How can a small protein grip a surface where charged and oily side chains lie side by side? This site on the ribonuclease VapC from Actinomycetota is mostly helical, with several arginines among its hydrophobic residues. Burying nonpolar surface is generally favorable, but taking water away from a charge has a cost, and a binder must balance the two.

The target sequence is: MADLVVVDTDLVIDFLRGVGPGARLVRELIVSHRLRITAVTAFELRVGTDFLARRDVILRLTRLRTFPLDAASALRAGAVAASLRGAGQDIGLADCMQAGICLNHDLPFATRNRKHFNRVEGLRLLDVAAG

The starting design, a minibinder of 94 residues, is: MIVVRITSQAGDVVEVSAPKDRDETFDARLDGRPMTVRLEFDEEDDAVRVTVDLDGDVVSVTVARRESGRDEYLTMLVPDGEDELLTVKVEISD

All structures and binding effects described here are predicted by computation, and none has been measured. Each candidate adds mutations to the parent, meaning the best design so far. Mutations always refer to the binder.

Problem: What does V59S, a swap from nonpolar to small and polar in strand 6, do to the starting design?

Solution: Predicted affinity rises, and this candidate becomes the parent. Binder Val59 rests against target Arg60, whereas serine only grazes target Asp56 and Arg60. A hydroxyl may suit these charged surroundings better than a branched hydrocarbon, although no new bond appears to explain the gain.

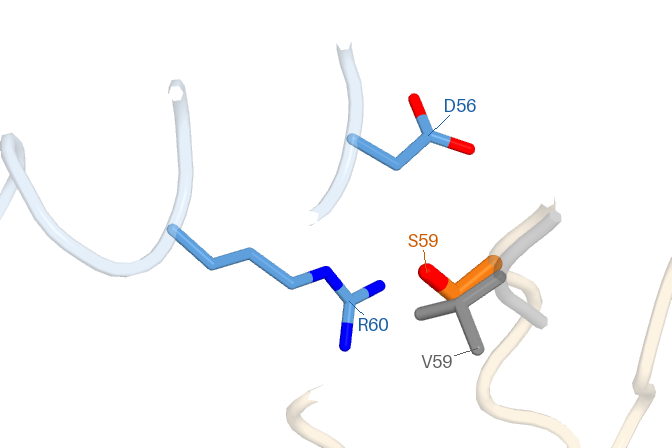
V59S beside target Asp56 and Arg60, with the old side chain in gray, the new one in orange and target residues in blue. Here and below, any dashes link polar atoms that lie close in one sampled model; a bond that most other predictions lack is treated as absent in the text.

Problem: How does S60M+L85F, which enlarges side chains in strands 6 and 8, fare?

Solution: It is expected to reduce affinity greatly. In the parent, Ser60 hydrogen-bonds to target Asp56 through both backbone and side chain, while Leu85 lies against target Phe15 and Arg27. The candidate cannot be placed reliably on the target. Methionine lacks the serine hydroxyl and phenylalanine needs more room than leucine, so either could contribute.

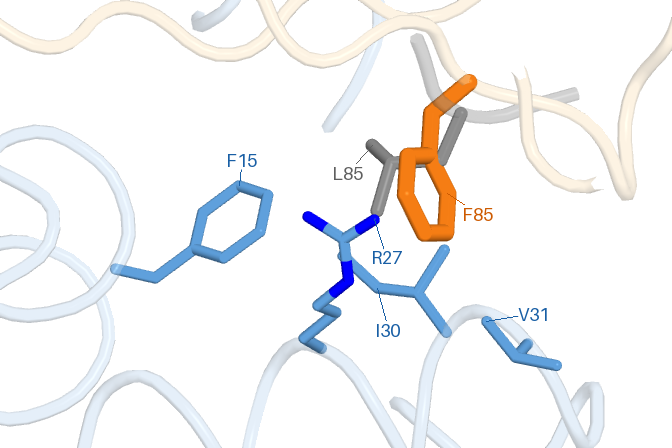
L85F with target Phe15, Arg27, Ile30 and Val31.

Problem: What follows when L77G+L85H replaces leucines in strands 7 and 8?

Solution: Predicted affinity falls steeply, and no dependable complex emerges. Binder Leu77 only brushes target Arg60 and Arg63, but glycine could loosen its strand. Histidine puts a polar ring where binder Leu85 meets target Phe15 and Arg27. The two effects cannot be separated here.

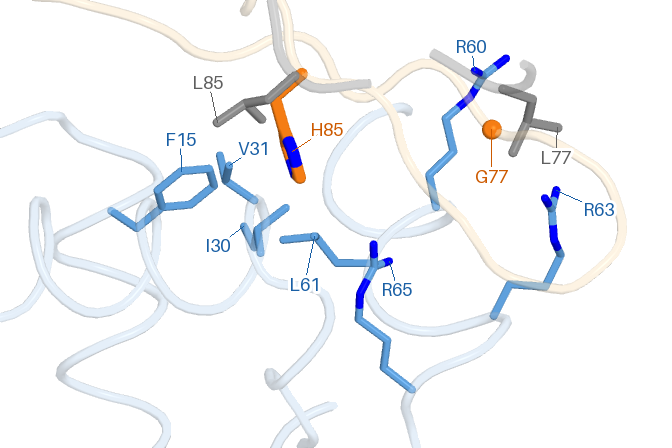
L77G+L85H overlaid on the parent's pose, with target residues including Phe15, Val31, Arg60 and Arg63.

Problem: V58Q+V61E makes two valines of strand 6 polar. What is the result?

Solution: The candidate underperforms badly in silico, with an uncertain binding mode. Binder Val58 bonds to target Arg60 through its backbone, and binder Val61 lightly touches target Ala53 and Arg54. Valine favors the strand conformation, so the pair may unsettle a backbone that the target needs for hydrogen bonding.

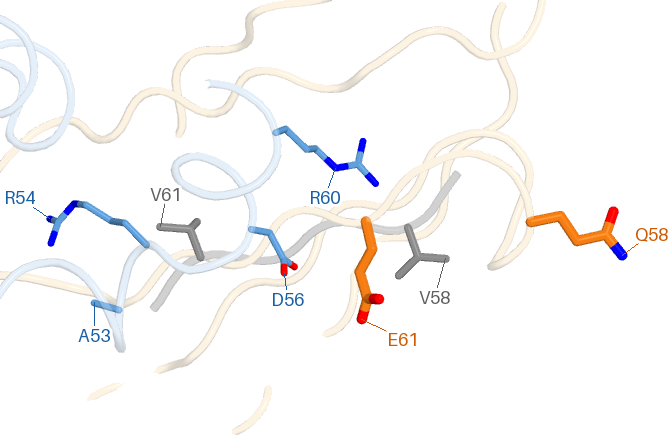
V58Q+V61E overlaid on the parent's pose, near target Ala53, Arg54, Asp56 and Arg60.

Problem: How does V58L+M76R, in strands 6 and 7, compare with the parent?

Solution: Predicted affinity falls sharply, leaving no trustworthy arrangement of the two proteins. Leucine could in principle keep the backbone bond from binder position 58 to target Arg60, though it favors strands less than valine. Binder Met76 skims the same arginine, so a positive charge there might repel it. Neither explanation is tested alone.

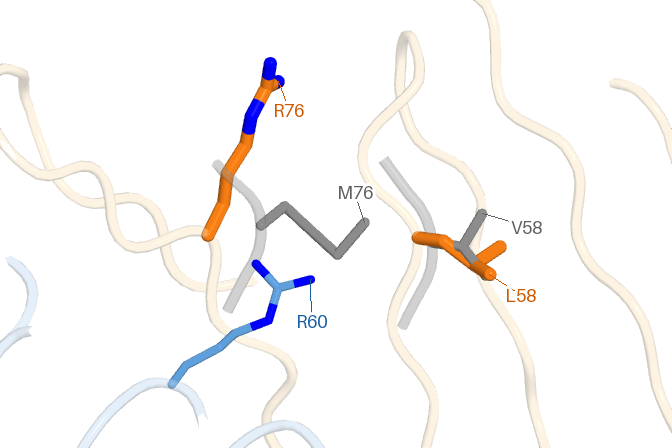
V58L+M76R beside target Arg60.

Problem: What happens with T75I, which keeps a branched side chain in strand 7 but removes its hydroxyl?

Solution: It underperforms the parent by a wide margin in silico. Binder Thr75 leans on target Arg60 and hydrogen-bonds to it through the backbone. Isoleucine could seemingly do both, yet the candidate finds no convincing placement. The contacts do not explain this loss.

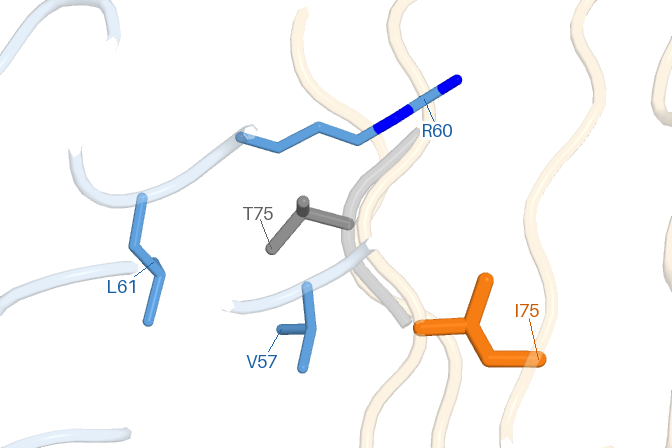
T75I overlaid on the parent's pose, with target Val57, Arg60 and Leu61.

Problem: What does L85F do in strand 8 by itself?

Solution: It is expected to reduce affinity. Phenylalanine meets target Ile30 in place of Phe15 and Arg27. Binder Gln9 also loses target Val31, and binder Tyr73 loses target Arg27, suggesting that the larger ring displaces its neighbors. The loss is milder than with S60M+L85F, implying that S60M adds harm in that pair.

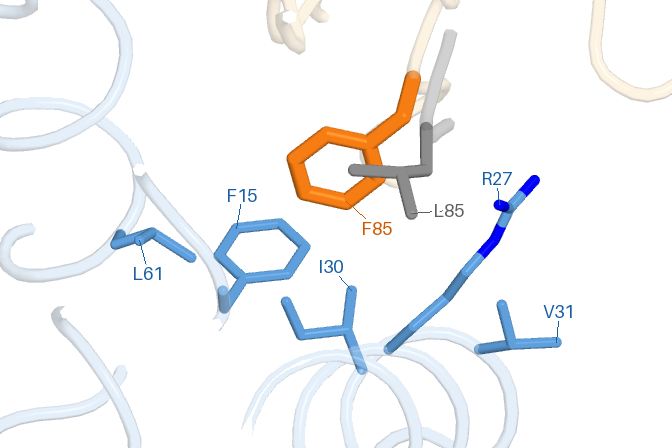
L85F among target Phe15, Arg27, Ile30, Val31 and Leu61.

Problem: D83N removes a charge from strand 8 while keeping nearly the same shape. How does it rank?

Solution: Predicted affinity falls. The salt bridge between binder Asp83 and target Arg65 becomes a hydrogen bond from a neutral amide. Since the partner stays the same, the charge itself appears to matter.

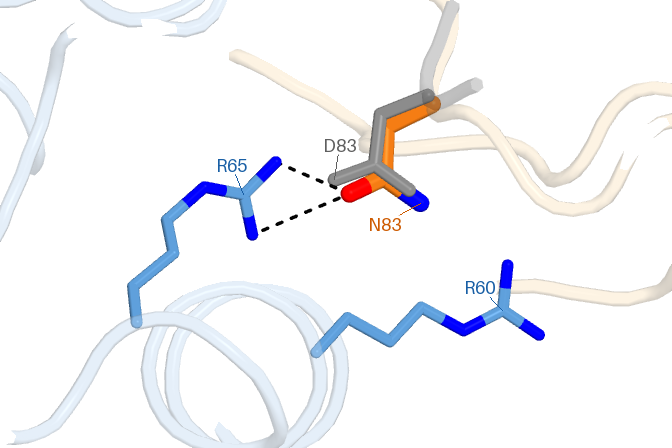
D83N with target Arg60 and Arg65.

Problem: What is the effect of E67Q, an acid-to-amide swap in a loop?

Solution: The candidate underperforms in silico. Binder Glu67 forms a salt bridge with target Arg54, while glutamine hardly engages it. The two side chains have similar reach, which points to lost electrostatic attraction.

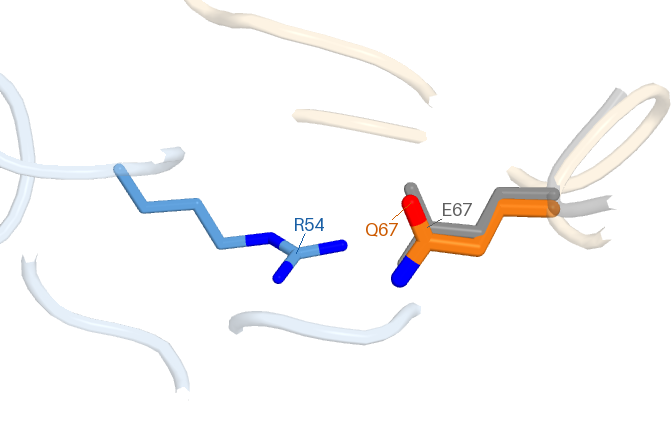
E67Q beside target Arg54.

Problem: What if E67A shortens that loop residue to a methyl group?

Solution: This is also expected to reduce affinity. Alanine gives up the bridge to target Arg54 and makes no lasting contact, and binder Leu85 slips off target Arg27. Both neutral replacements support keeping an acid here.

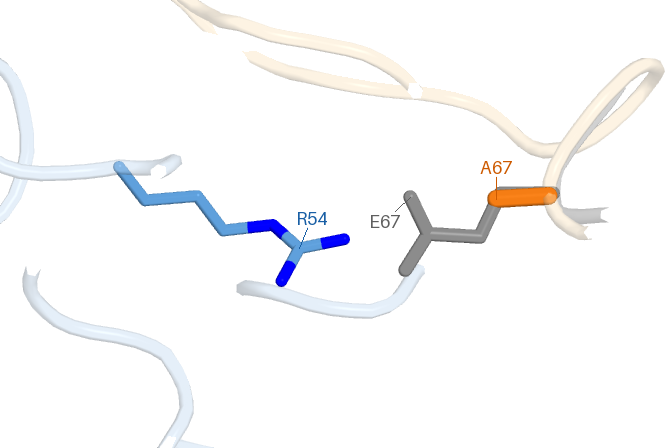
E67A beside target Arg54.

Problem: Where does D57L+L77I, in strands 6 and 7, stand against the parent?

Solution: Predicted affinity falls. Binder Ile77 sits more closely against target Arg60 than leucine does, but binder Asp57 loses its salt bridge to that arginine, and its replacement finds no steady partner. The lost charge pair plausibly outweighs the added packing, though neither mutation is isolated.

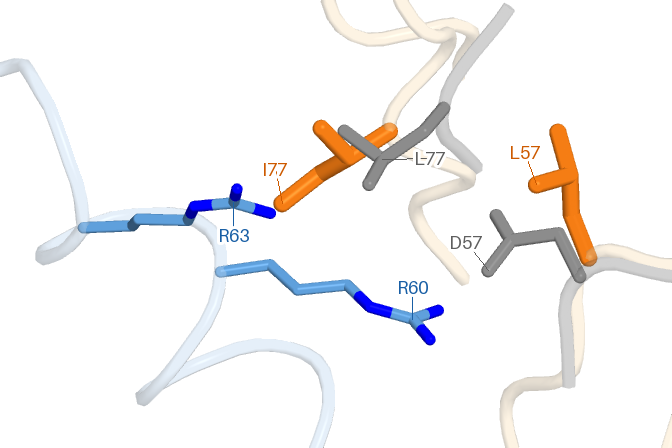
D57L+L77I with target Arg60 and Arg63.

Problem: What comes of E82Y+D83K, which changes adjacent acids in strand 8?

Solution: It is expected to reduce affinity severely, and the bound geometry is unresolved. In the parent, Glu82 lies against target His33 and Asp83 pairs with target Arg65. Lysine would confront that arginine with a like charge, consistent with the result for D83N, but the tyrosine may contribute too.

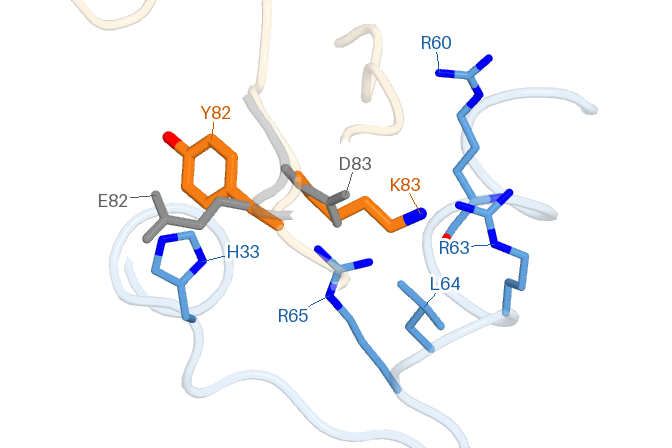
E82Y+D83K overlaid on the parent's pose, with target residues including His33 and Arg65.

Problem: S59E+Y73F adds an acid to strand 6 and takes a hydroxyl from strand 7. Which way does the prediction move?

Solution: Predicted affinity falls a long way, with no credible docked structure. Binder Ser59 sits near target Asp56 and Arg60, so glutamate could meet repulsion as well as attraction. Binder Tyr73 covers target Phe15 and Arg27, where its hydroxyl may suit the partly polar surface. Either mutation could be responsible.

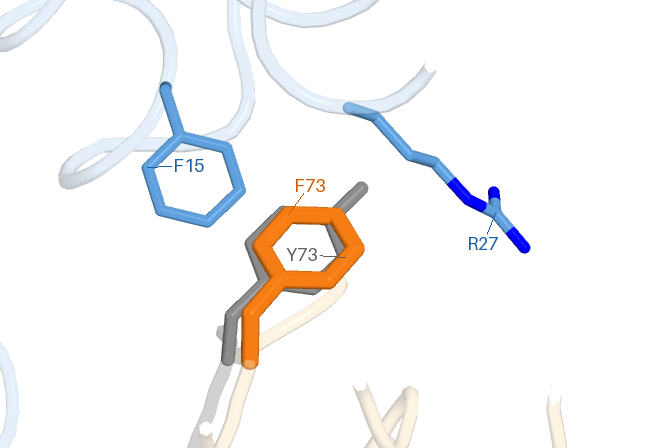
Y73F with target Phe15 and Arg27.

Problem: How does E72L, trading an acid for a hydrophobic residue in strand 7, perform?

Solution: It is expected to enhance affinity greatly and is carried forward. Binder Glu72 forms a salt bridge with target Arg54, whereas leucine nestles against both target Arg17 and Arg54. Elsewhere, binder Val61 now presses on target Arg54, the backbone of binder Thr62 hydrogen-bonds to that arginine, and binder Arg70 bonds to the backbone of target Arg17.

Arginine offers a hydrocarbon stem as well as a charged tip. With binder Glu67 still available to pair with the charge, leucine probably lets this whole region fit more closely.

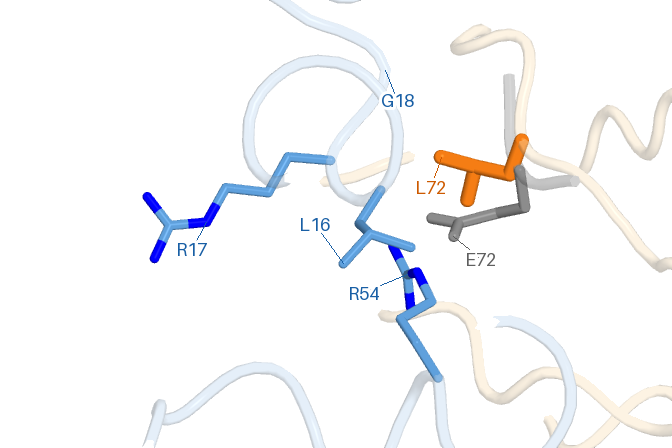
E72L with target Leu16, Arg17, Gly18 and Arg54.

Problem: What does the extra carbon of V61L do in strand 6?

Solution: Predicted affinity is essentially unchanged, so the parent stays. Binder Val61 rests on target Arg54, while leucine makes only glancing contact with target Ala53 and Arg54. This particular contact seems to contribute little.

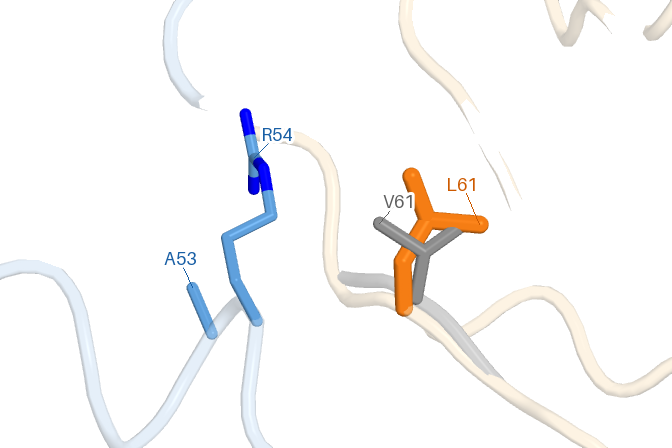
V61L beside target Ala53 and Arg54.

Problem: How does V61M+L77Q, placing flexible side chains in strands 6 and 7, turn out?

Solution: It roughly ties the parent in silico and is not kept. Methionine preserves the contact with target Arg54, although binder Leu72 loses its own. Binder Leu77 lies against target Arg60 in this parent, and glutamine merely skirts target Arg60 and Arg63. Both positions appear to allow some variation.

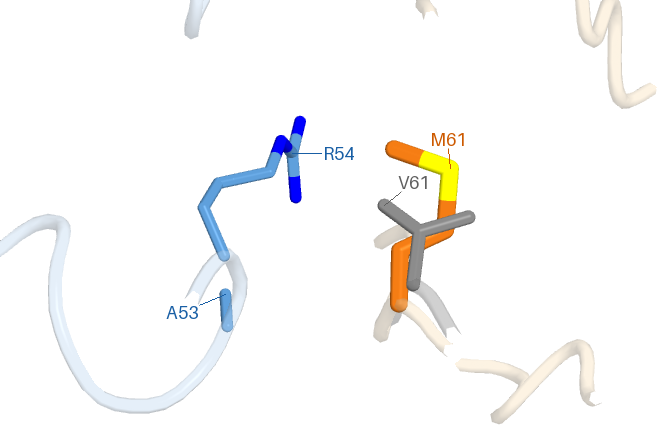
V61M beside target Ala53 and Arg54.

Problem: What does T75I+V78G, both in strand 7, do to the current parent?

Solution: Predicted affinity rises, and both mutations are retained. Binder Ile75 keeps threonine's packing and backbone bond with target Arg60 and also reaches the hydrophobic target residues Val57 and Leu61. Binder Leu85 gains target Val31, while binder Glu82 loses a hydrogen bond to target His33. Neither valine nor glycine at binder position 78 touches the target consistently.

The added nonpolar contact is an appealing explanation, but T75I alone does very poorly in the earlier parent. The difference could come from V78G, from E72L or from both, so isoleucine cannot take sole credit.

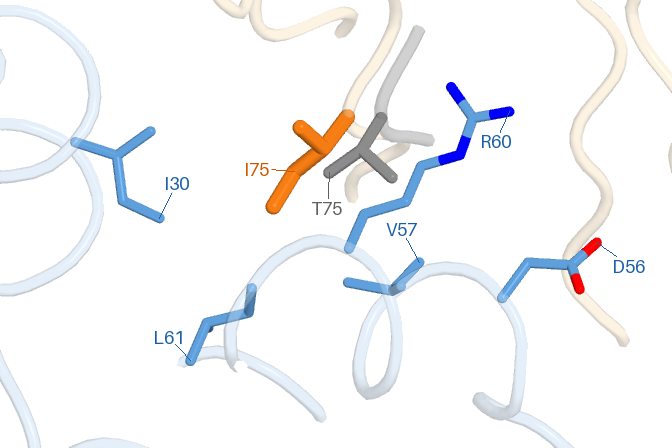
T75I with target Ile30, Asp56, Val57, Arg60 and Leu61.

Problem: Y73L+E82Y removes an aromatic ring from strand 7 and adds one to strand 8. What is the net effect?

Solution: The candidate underperforms heavily in silico. Binder Leu73 still meets target Phe15 and Arg27, and binder Tyr82 engages target His33 more fully than glutamate does. However, binder Gln9, Leu72 and Leu85 lose their contacts with target Val31, Arg54 and Phe15, respectively. The pair seems to disturb the wider fit even though each mutated residue has a partner.

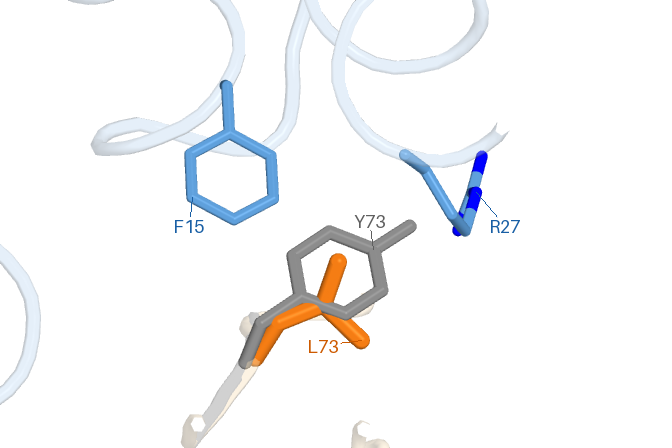
Y73L with target Phe15 and Arg27.

The best design overall carries V59S+E72L+T75I+V78G. It far outperforms the starting design in silico, and its interface is predicted with confidence.

Its sequence is: MIVVRITSQAGDVVEVSAPKDRDETFDARLDGRPMTVRLEFDEEDDAVRVTVDLDGDVSSVTVARRESGRDLYLIMLGPDGEDELLTVKVEISD

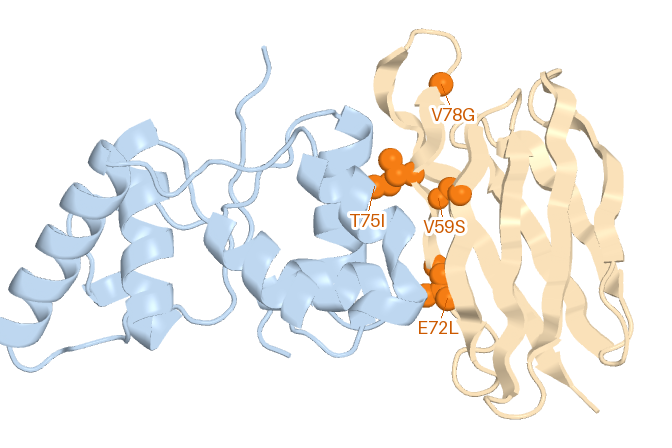
The final complex, with the target in pale blue, the binder in pale orange and side chains that differ from the start as orange spheres.

For this target, the predictions favor a binder that combines hydrogen bonds, selected charge pairs and nonpolar packing. In strand 6, binder Val58, Ser60 and Thr62 supply backbone hydrogen bonds to target Arg60, Asp56, Ala53 and Arg54, helped by the serine hydroxyl. Acids are favored at binder positions 67 and 83, opposite target Arg54 and Arg65, and probably at 57, opposite target Arg60.

An arginine need not always be met with an acid, however. At binder position 72, leucine lying against target Arg17 and Arg54 is strongly preferred to glutamate. Binder Tyr73 and Leu85 together cover the patch formed by target Phe15, Arg27, Ile30 and Val31. Binder Ile75 reaches target Val57 and Leu61, but is supported only in the company of Leu72 and Gly78. Binder position 59 prefers serine to valine, while 61 accepts several hydrophobic side chains.

The predictions argue against neutralizing the retained acids or putting a bulky ring at binder position 85. On the less direct evidence of paired mutations, they also discourage replacing binder Val58, Ser60 or Tyr73, or adding positive charge at binder positions 76 and 83, close to the target's arginines.